# Designing a minibinder for a NucS C-terminal domain protein

The target is an endonuclease NucS C-terminal domain-containing protein from a Leptospiraceae bacterium.

Target sequence: MLEQELEDFLSINPYLIHPSLDGLRPSRQIAKGKHRLDLLFQKKTVAVIVELKRGALDCEAIDQMARYYREFSSNYALATRHYLVGQPPSKPELAEMKIILGSLSFQIQMRFLGKHIPLQLLYDLHARKYIPYDPELNRITNRYPETKVLRL

Starting binder: DELEELEKMLAKISPNSDESFLIALKIFQRVFEKIQKNPEKRAERLRKLAKIVEAFLDKNDGMSPEIRREYIQLLQFIYNAYEKEFEKEMQ

Co-folded model of the target and the binder:
């Protein structure tokens, strides 16, 4: 899946990033000062900043999020929440990332594709939402034919 | 529960001045402290508190900028605690 396709999909299914984003509509590719954001969910009191990577997350992604934080959090004009979405990093990179994360004055939540964001989804017509597809349950029950499963 | 009692108490106060907004802020802070001491459904309770504070800020747009900044700071602390607690529950 191309990075643009992932951005498109998550912009209309933000609950897959975090359940508290359900029902919110993002602004996309937003210029803020010198920087450009992938997804911004903004209310009067809260900004939710999401950075998307198709590849593995790395320390540069954290540095970029820190630059966004400085732009949005000045003087507590808004509360901010931060999500970094992408493939799991290598073990050495993750260890370095955790050191950097521990040094920040704010929190970033990492959301790994294939771990925190399911790669196999079923569209529930009743709920009108993509929900996690459980392939083990389907193997047992044969309730959800493979042709109705979306793979990210 | 403590969140239901919070909403009842705020209705009684009917905040409409900077002094009353500061009183309400102290009530919110005390509720936040109580939630932090009790682990039962803490993430859910923190999220609900954040929503109550957000709604309160939306309703009271006449609040002075200085007091509004204190409310935003509290909201940030609540969301920081919520995210940390949510990650523990999802482990």
């Amino acid at each position: 899946m191309l990075e643009q396709e992932l951005e498109d999909f998550l912009s209309i299914n933000p609950y897959l990033i975090h359940p508290s984003l359900d029902g919110l509509r993002p602004s996309r590719q937003i210029a803020k000062g010198k920087h450009r954001l992938d997804l911004l969910f903004q209310k009067k009191t809260v900004a939710v900043i999401v950075e998307l990577k198709r590849g593995a997350l790395d320390c540069e992604a954290i540095d970029q999020m820190a630059r966004y934080y400085r732009e949005f959090s000045s003087n507590y004009a808004l509360a901010t929440r931060h999500y970094l979405v992408g493939q799991p990093p290598s073990k050495p990179e993750l260890a370095e990332m955790k050191i950097i994360l521990g040094s920040l004055s704010f929190q970033i939540q990492m959301r790994f594709l294939g771990k925190h964001i399911p790669l196999q989804l079923l569209y529930d017509l009743h709920a009108r939402k993509y929900i996690p597809y459980d392939p083990e349950l389907n193997r047992i029950t044969n309730r959800y034919p493979e042709t109705k499963v979306l793979r990210l | 529960d403590e969140l239901e009692e919070l909403e009842k108490m705020l209705a009684k106060i009917s905040p409409n001045s900077d002094e009353s907004f500061l009183i309400a802020l102290k009530i919110f802070q005390r509720v936040f402290e109580k939630i932090q001491k009790n682990p039962e459904k803490r993430a859910e309770r923190l999220r609900k508190l954040a929503k109550i504070v957000e709604a309160f800020l939306d309703k009271n747009d006449g609040m002075s900028p200085e007091i509004r900044r204190e409310y935003i700071q509290l909201l940030q602390f609540i969301y920081n605690a919520y995210e940390k607690e949510f990650e523990k529950e999802m482990q």

All structures and effects on binding here are computed from a model of the interface, not measured.

## Around target H18 and the K43–V46 stretch

The first variant carries Y82D, in binder helix 4, where the tyrosine rests against target H18. It is predicted to bind much more tightly and becomes the parent, the design on which further swaps are made. D82 hydrogen-bonds to H18, and binder E83 gains a salt bridge to target R111. A small, acidic hydrogen-bond acceptor probably suits this basic patch better than a bulky ring.

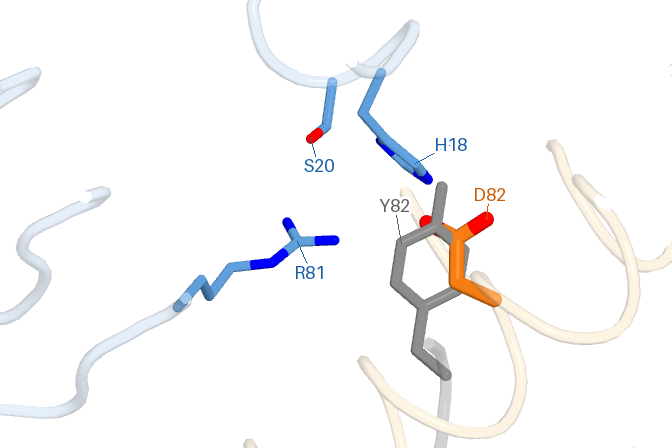
Y82D beside target H18, S20 and R81, with the old side chain gray, the new one orange and target residues blue. Only one of the repeated predictions is pictured each time, with dashes for its possible hydrogen bonds; the text follows the consensus of the predictions, so the two can differ.

In D58E/I72K, the original D58 in helix 3 hydrogen-bonds to target K44 and T45, while I72 in helix 4 lies against target L78 and A79. The variant ranks worse, so the parent stays. K72 reaches the backbone of target Y76 and L78, but E58 keeps only packing against K44, and binder E54 loses its salt bridge to target K43. The longer side chains may disturb the neighboring polar contacts.

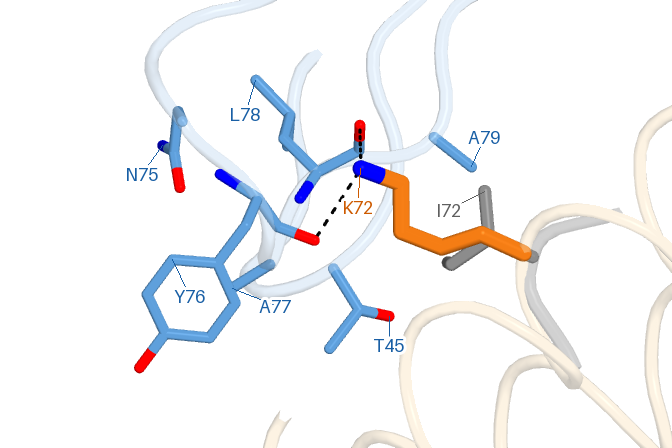
I72K beside target T45 and N75 through A79.

E54R/L57S/D82S replaces the binder's salt bridge to K43, its packing against T45 and its hydrogen bond to H18. The result is a large predicted loss, and the variant is dropped. The model finds no reliable placement for the binder. An arginine facing K43 could be repulsive, though either serine may also contribute.

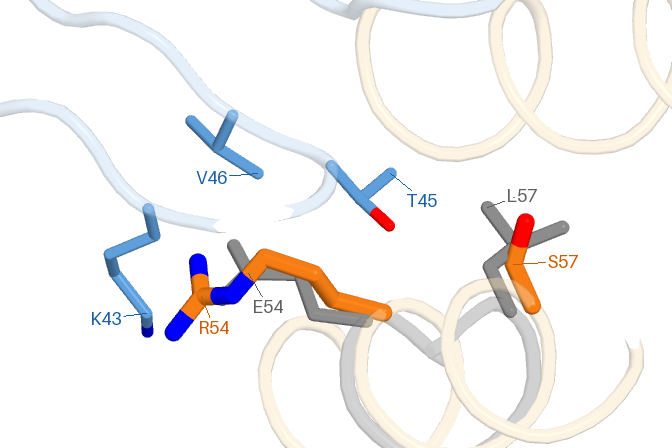
E54R and L57S laid onto the parent's pose, near target K43, T45 and V46.

D61T/D82Y changes a loop aspartate paired with target K44 and the aspartate bonded to H18. This variant is expected to be a much weaker binder and is set aside. T61 has no lasting contact, and Y82 merely leans on H18 again. Undoing Y82D probably explains part of the loss, leaving the cost of D61T uncertain.

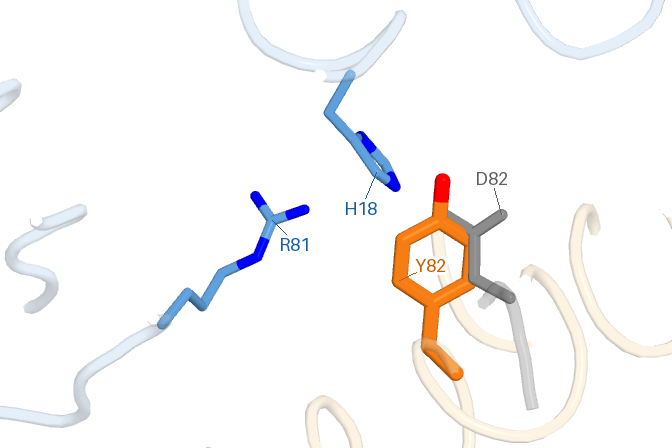
D82Y beside target H18 and R81.

## Helix 4 and the target's strands

E83N alters a binder glutamate that forms salt bridges with target R81 and R111, hydrogen-bonds to target Y83 and contacts Q109. It ranks far worse and is not kept. N83 still hydrogen-bonds to R81 and Y83, but the salt bridges are gone. As the only swap, it suggests that negative charge matters here and that polarity alone is insufficient.

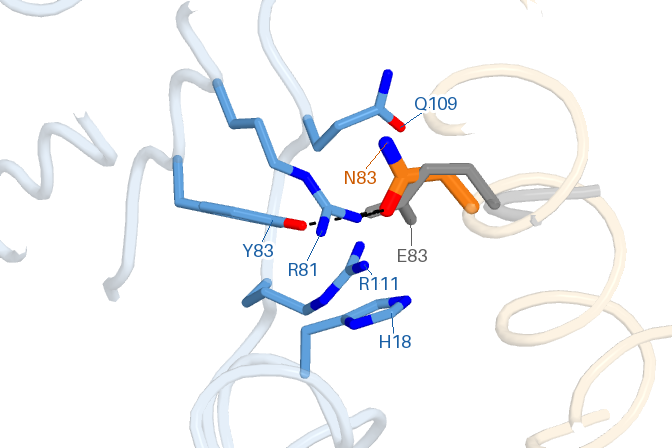
E83N among target H18, R81, Y83, Q109 and R111.

R47F/R68Y/E83T changes the same glutamate and two binder arginines: R47 touches target P19, and R68 hydrogen-bonds to the backbone of target A77. The variant is far inferior by the score, and the parent stands. No dependable pose emerges. Losing the charge at 83 is a plausible cause, but the new aromatic rings cannot be judged separately.

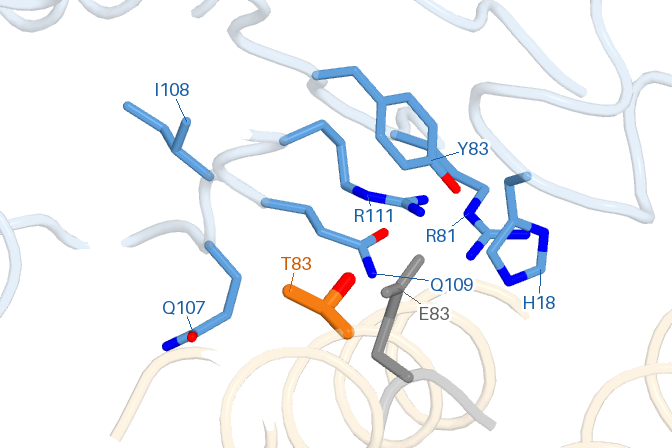
E83T near target H18, R81, Y83, Q107, I108, Q109 and R111.

Next is I72L/Q76T. Binder I72 sits against L78 and A79, and binder Q76 hydrogen-bonds to the backbone of target T80. Predicted binding is much weaker, so neither swap is retained. The binder shifts, with L72 meeting target L121 and T76 only grazing the surface around Y15, L16 and H116. Threonine may be too short to hold the bond to T80, although the altered branching at 72 could matter too.

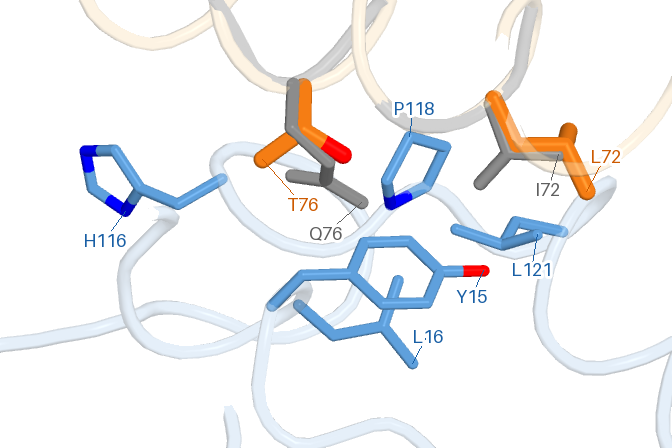
I72L and Q76T, with the old binder laid onto the new pose, near target Y15, L16, H116, P118 and L121.

In Y79F/E83M, the outgoing binder tyrosine lies along target R81, and the glutamate bridges R81 and R111. This pair brings a large predicted loss and is discarded. F79 extends its packing to target V46 and A79, while M83 rests against R81, Q107 and Q109 without polar bonds. Added packing apparently cannot make up for the missing charge, even though binder D82 now pairs with R81.

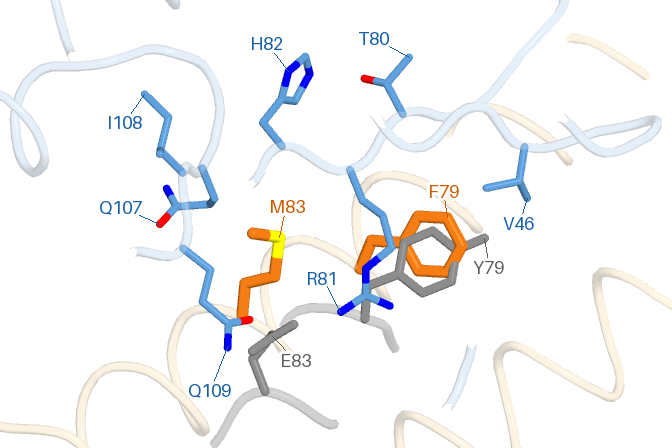
E83M and Y79F near target V46, T80, R81, H82, Q107, I108 and Q109.

Y79W/D82E/E83T changes those two residues along with the aspartate bonded to H18. It ranks worse, leaving the parent in place. W79 covers target V46, A79 and R81, E82 bonds to both H18 and R81, and T83 hydrogen-bonds to Q109. The loss is smaller than in the earlier variants with a neutral residue at 83, perhaps because E82 or W79 partly compensates.

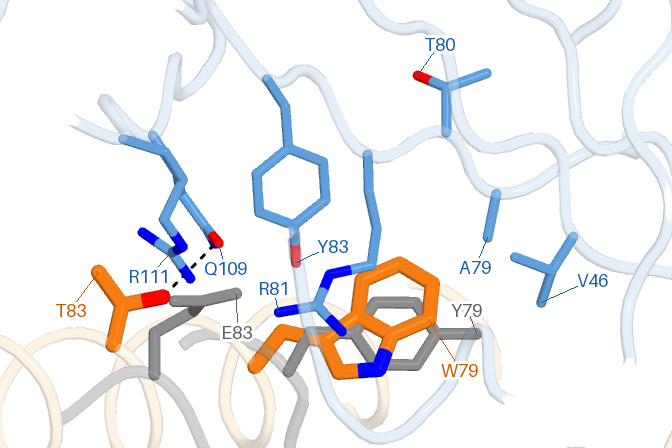
E83T and Y79W near target V46, A79, T80, R81, Y83, Q109 and R111.

V53L/E83D/F86Y involves a helix 3 valine with no persistent target contact, the glutamate between R81 and R111, and a phenylalanine against target H18, P19 and R111. The variant is expected to be a stronger binder and becomes the parent. D83 gives up R111 but keeps the R81 salt bridge and the hydrogen bond to target Y83. Y86 stays against H18 and P19, and L53 remains off the interface. A shorter acid evidently fits at 83, but the contacts do not reveal which swap supplies the gain.

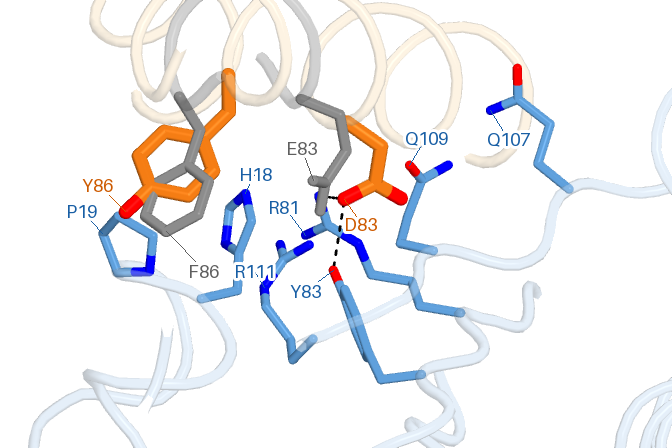
E83D and F86Y near target H18, P19, R81, Y83, Q107, Q109 and R111.

## The K43 side of the interface and helix 1

E54R/D58S/L75I acts on the binder's salt bridge to K43, an aspartate now only brushing K44 and T45, and a leucine against target A79. It is predicted to bind much more weakly and is not carried forward. The model cannot settle on a pose. Both variants containing E54R behave this way, consistent with repulsion from K43, though neither tests that swap alone.

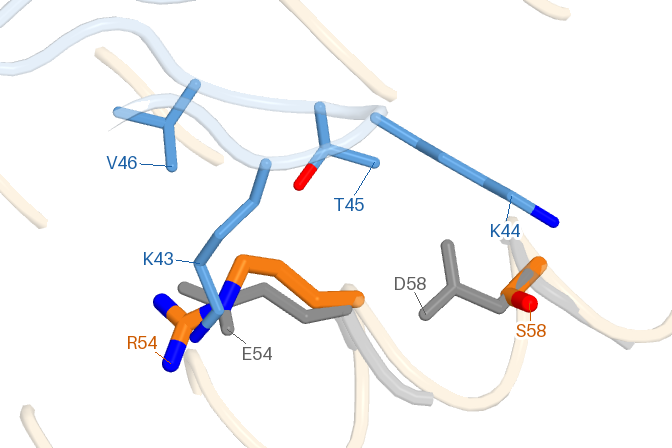
E54R and D58S laid onto the parent's pose, near target K43, K44, T45 and V46.

K8D reverses a charge in binder helix 1, where the lysine makes no sustained target contact. The variant ranks about the same, and the parent keeps K8. The aspartate also stays clear of the target, which probably explains why the reversal matters so little.

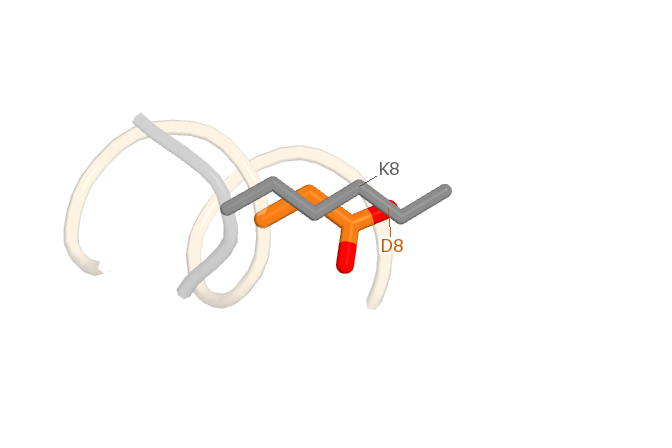
K8D, with no target residue close enough to be drawn.

## The central strands and their flanking loops

In Y79M/E87D, binder Y79 lies over target V46, A79 and R81, while binder E87 touches Q109 and pairs with R111. The variant is superior by the score and becomes the parent. M79 keeps that packing and adds contact with T80 and a backbone hydrogen bond with R81. D87 retains the R111 salt bridge and hydrogen-bonds to Q109. A flexible methionine and a shorter acid may let the helix sit closer, but their contributions cannot be separated.

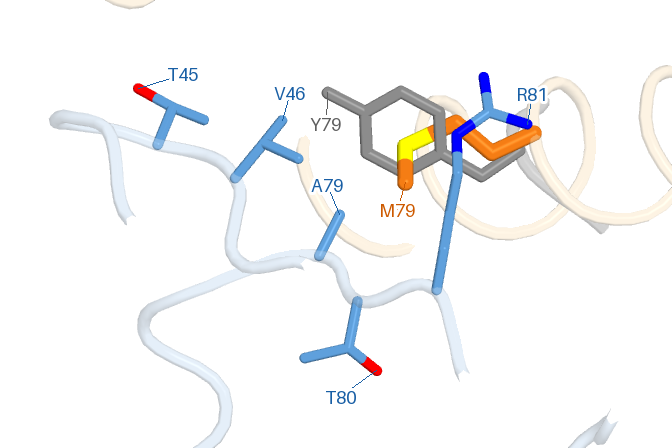
Y79M near target T45, V46, A79, T80 and R81.

R47E/L57E/Q76L replaces an arginine against target H18, P19 and S20, a leucine against T45, and the glutamine bonded to the T80 backbone. It ranks far worse, and the parent is retained. No trustworthy pose is found. Leucine cannot make the glutamine's side-chain hydrogen bond, and acids may be poor replacements at the two packing positions.

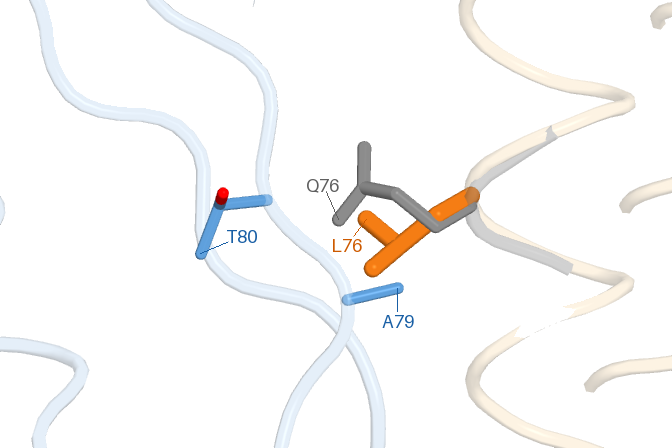
Q76L laid onto the parent's pose, near target A79 and T80.

E54M/I72Y/Y86N changes the binder's partner for K43, the isoleucine against L78 and A79, and the ring against H18 and P19. This is a large predicted loss, and the swaps are dropped. The binder's placement is again uncertain. The lost salt bridge, crowding at 72 and reduced packing at 86 could each contribute.

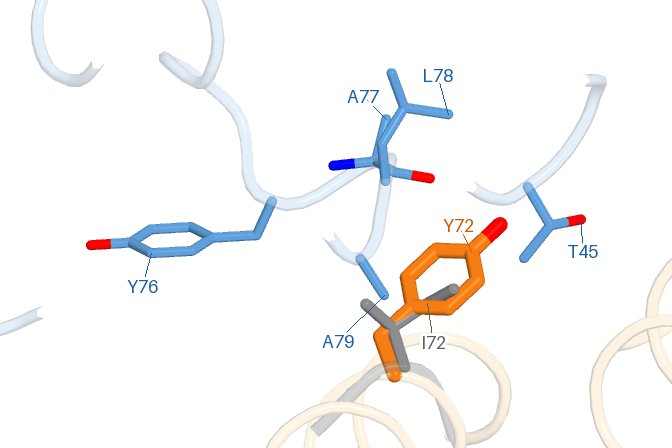
I72Y laid onto the parent's pose, near target T45 and Y76 through A79.

## What the target favors

The best design overall carries V53L/Y79M/Y82D/E83D/F86Y/E87D. It has a confidently modelled interface and is predicted to bind much more tightly than the starting binder.

Final binder: DELEELEKMLAKISPNSDESFLIALKIFQRVFEKIQKNPEKRAERLRKLAKILEAFLDKNDGMSPEIRREYIQLLQFIMNADDKEYDKEMQ

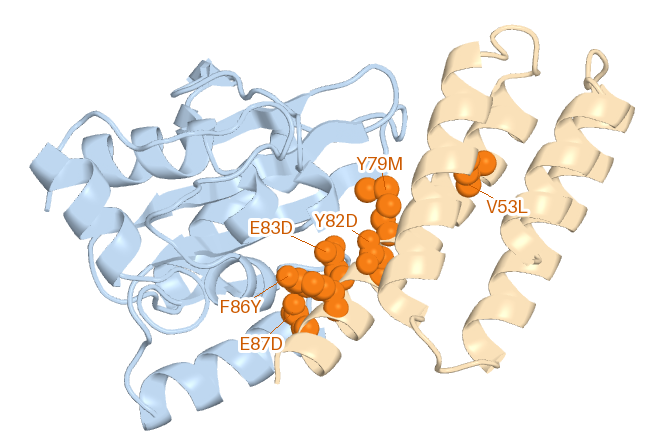
The final complex, with the target pale blue, the binder pale orange and side chains that differ from the start as orange spheres.

The predictions favor short acids along binder helix 4, facing target H18, R81, Y83, Q109 and R111. Single swaps give the firmest evidence: aspartate over tyrosine at 82, and glutamate over neutral asparagine at 83. The best design uses aspartate at 82, 83 and 87. Binder E54, D58 and D61 form a second acidic group facing target K43, K44 and T45.

Between these groups, the predictions favor aliphatic packing from binder L57, I72, L75 and M79 against target T45, V46, L78 and A79, with binder Q76 bonded to the T80 backbone. Binder R47 and an aromatic ring at 86 cover target H18 and P19. These preferences rest on combined swaps and are less certain.

The predictions argue against a neutral residue at binder position 83 and tyrosine at 82. More tentatively, they disfavor a positive charge at 54, replacing I72, and losing the hydrogen bond at 76.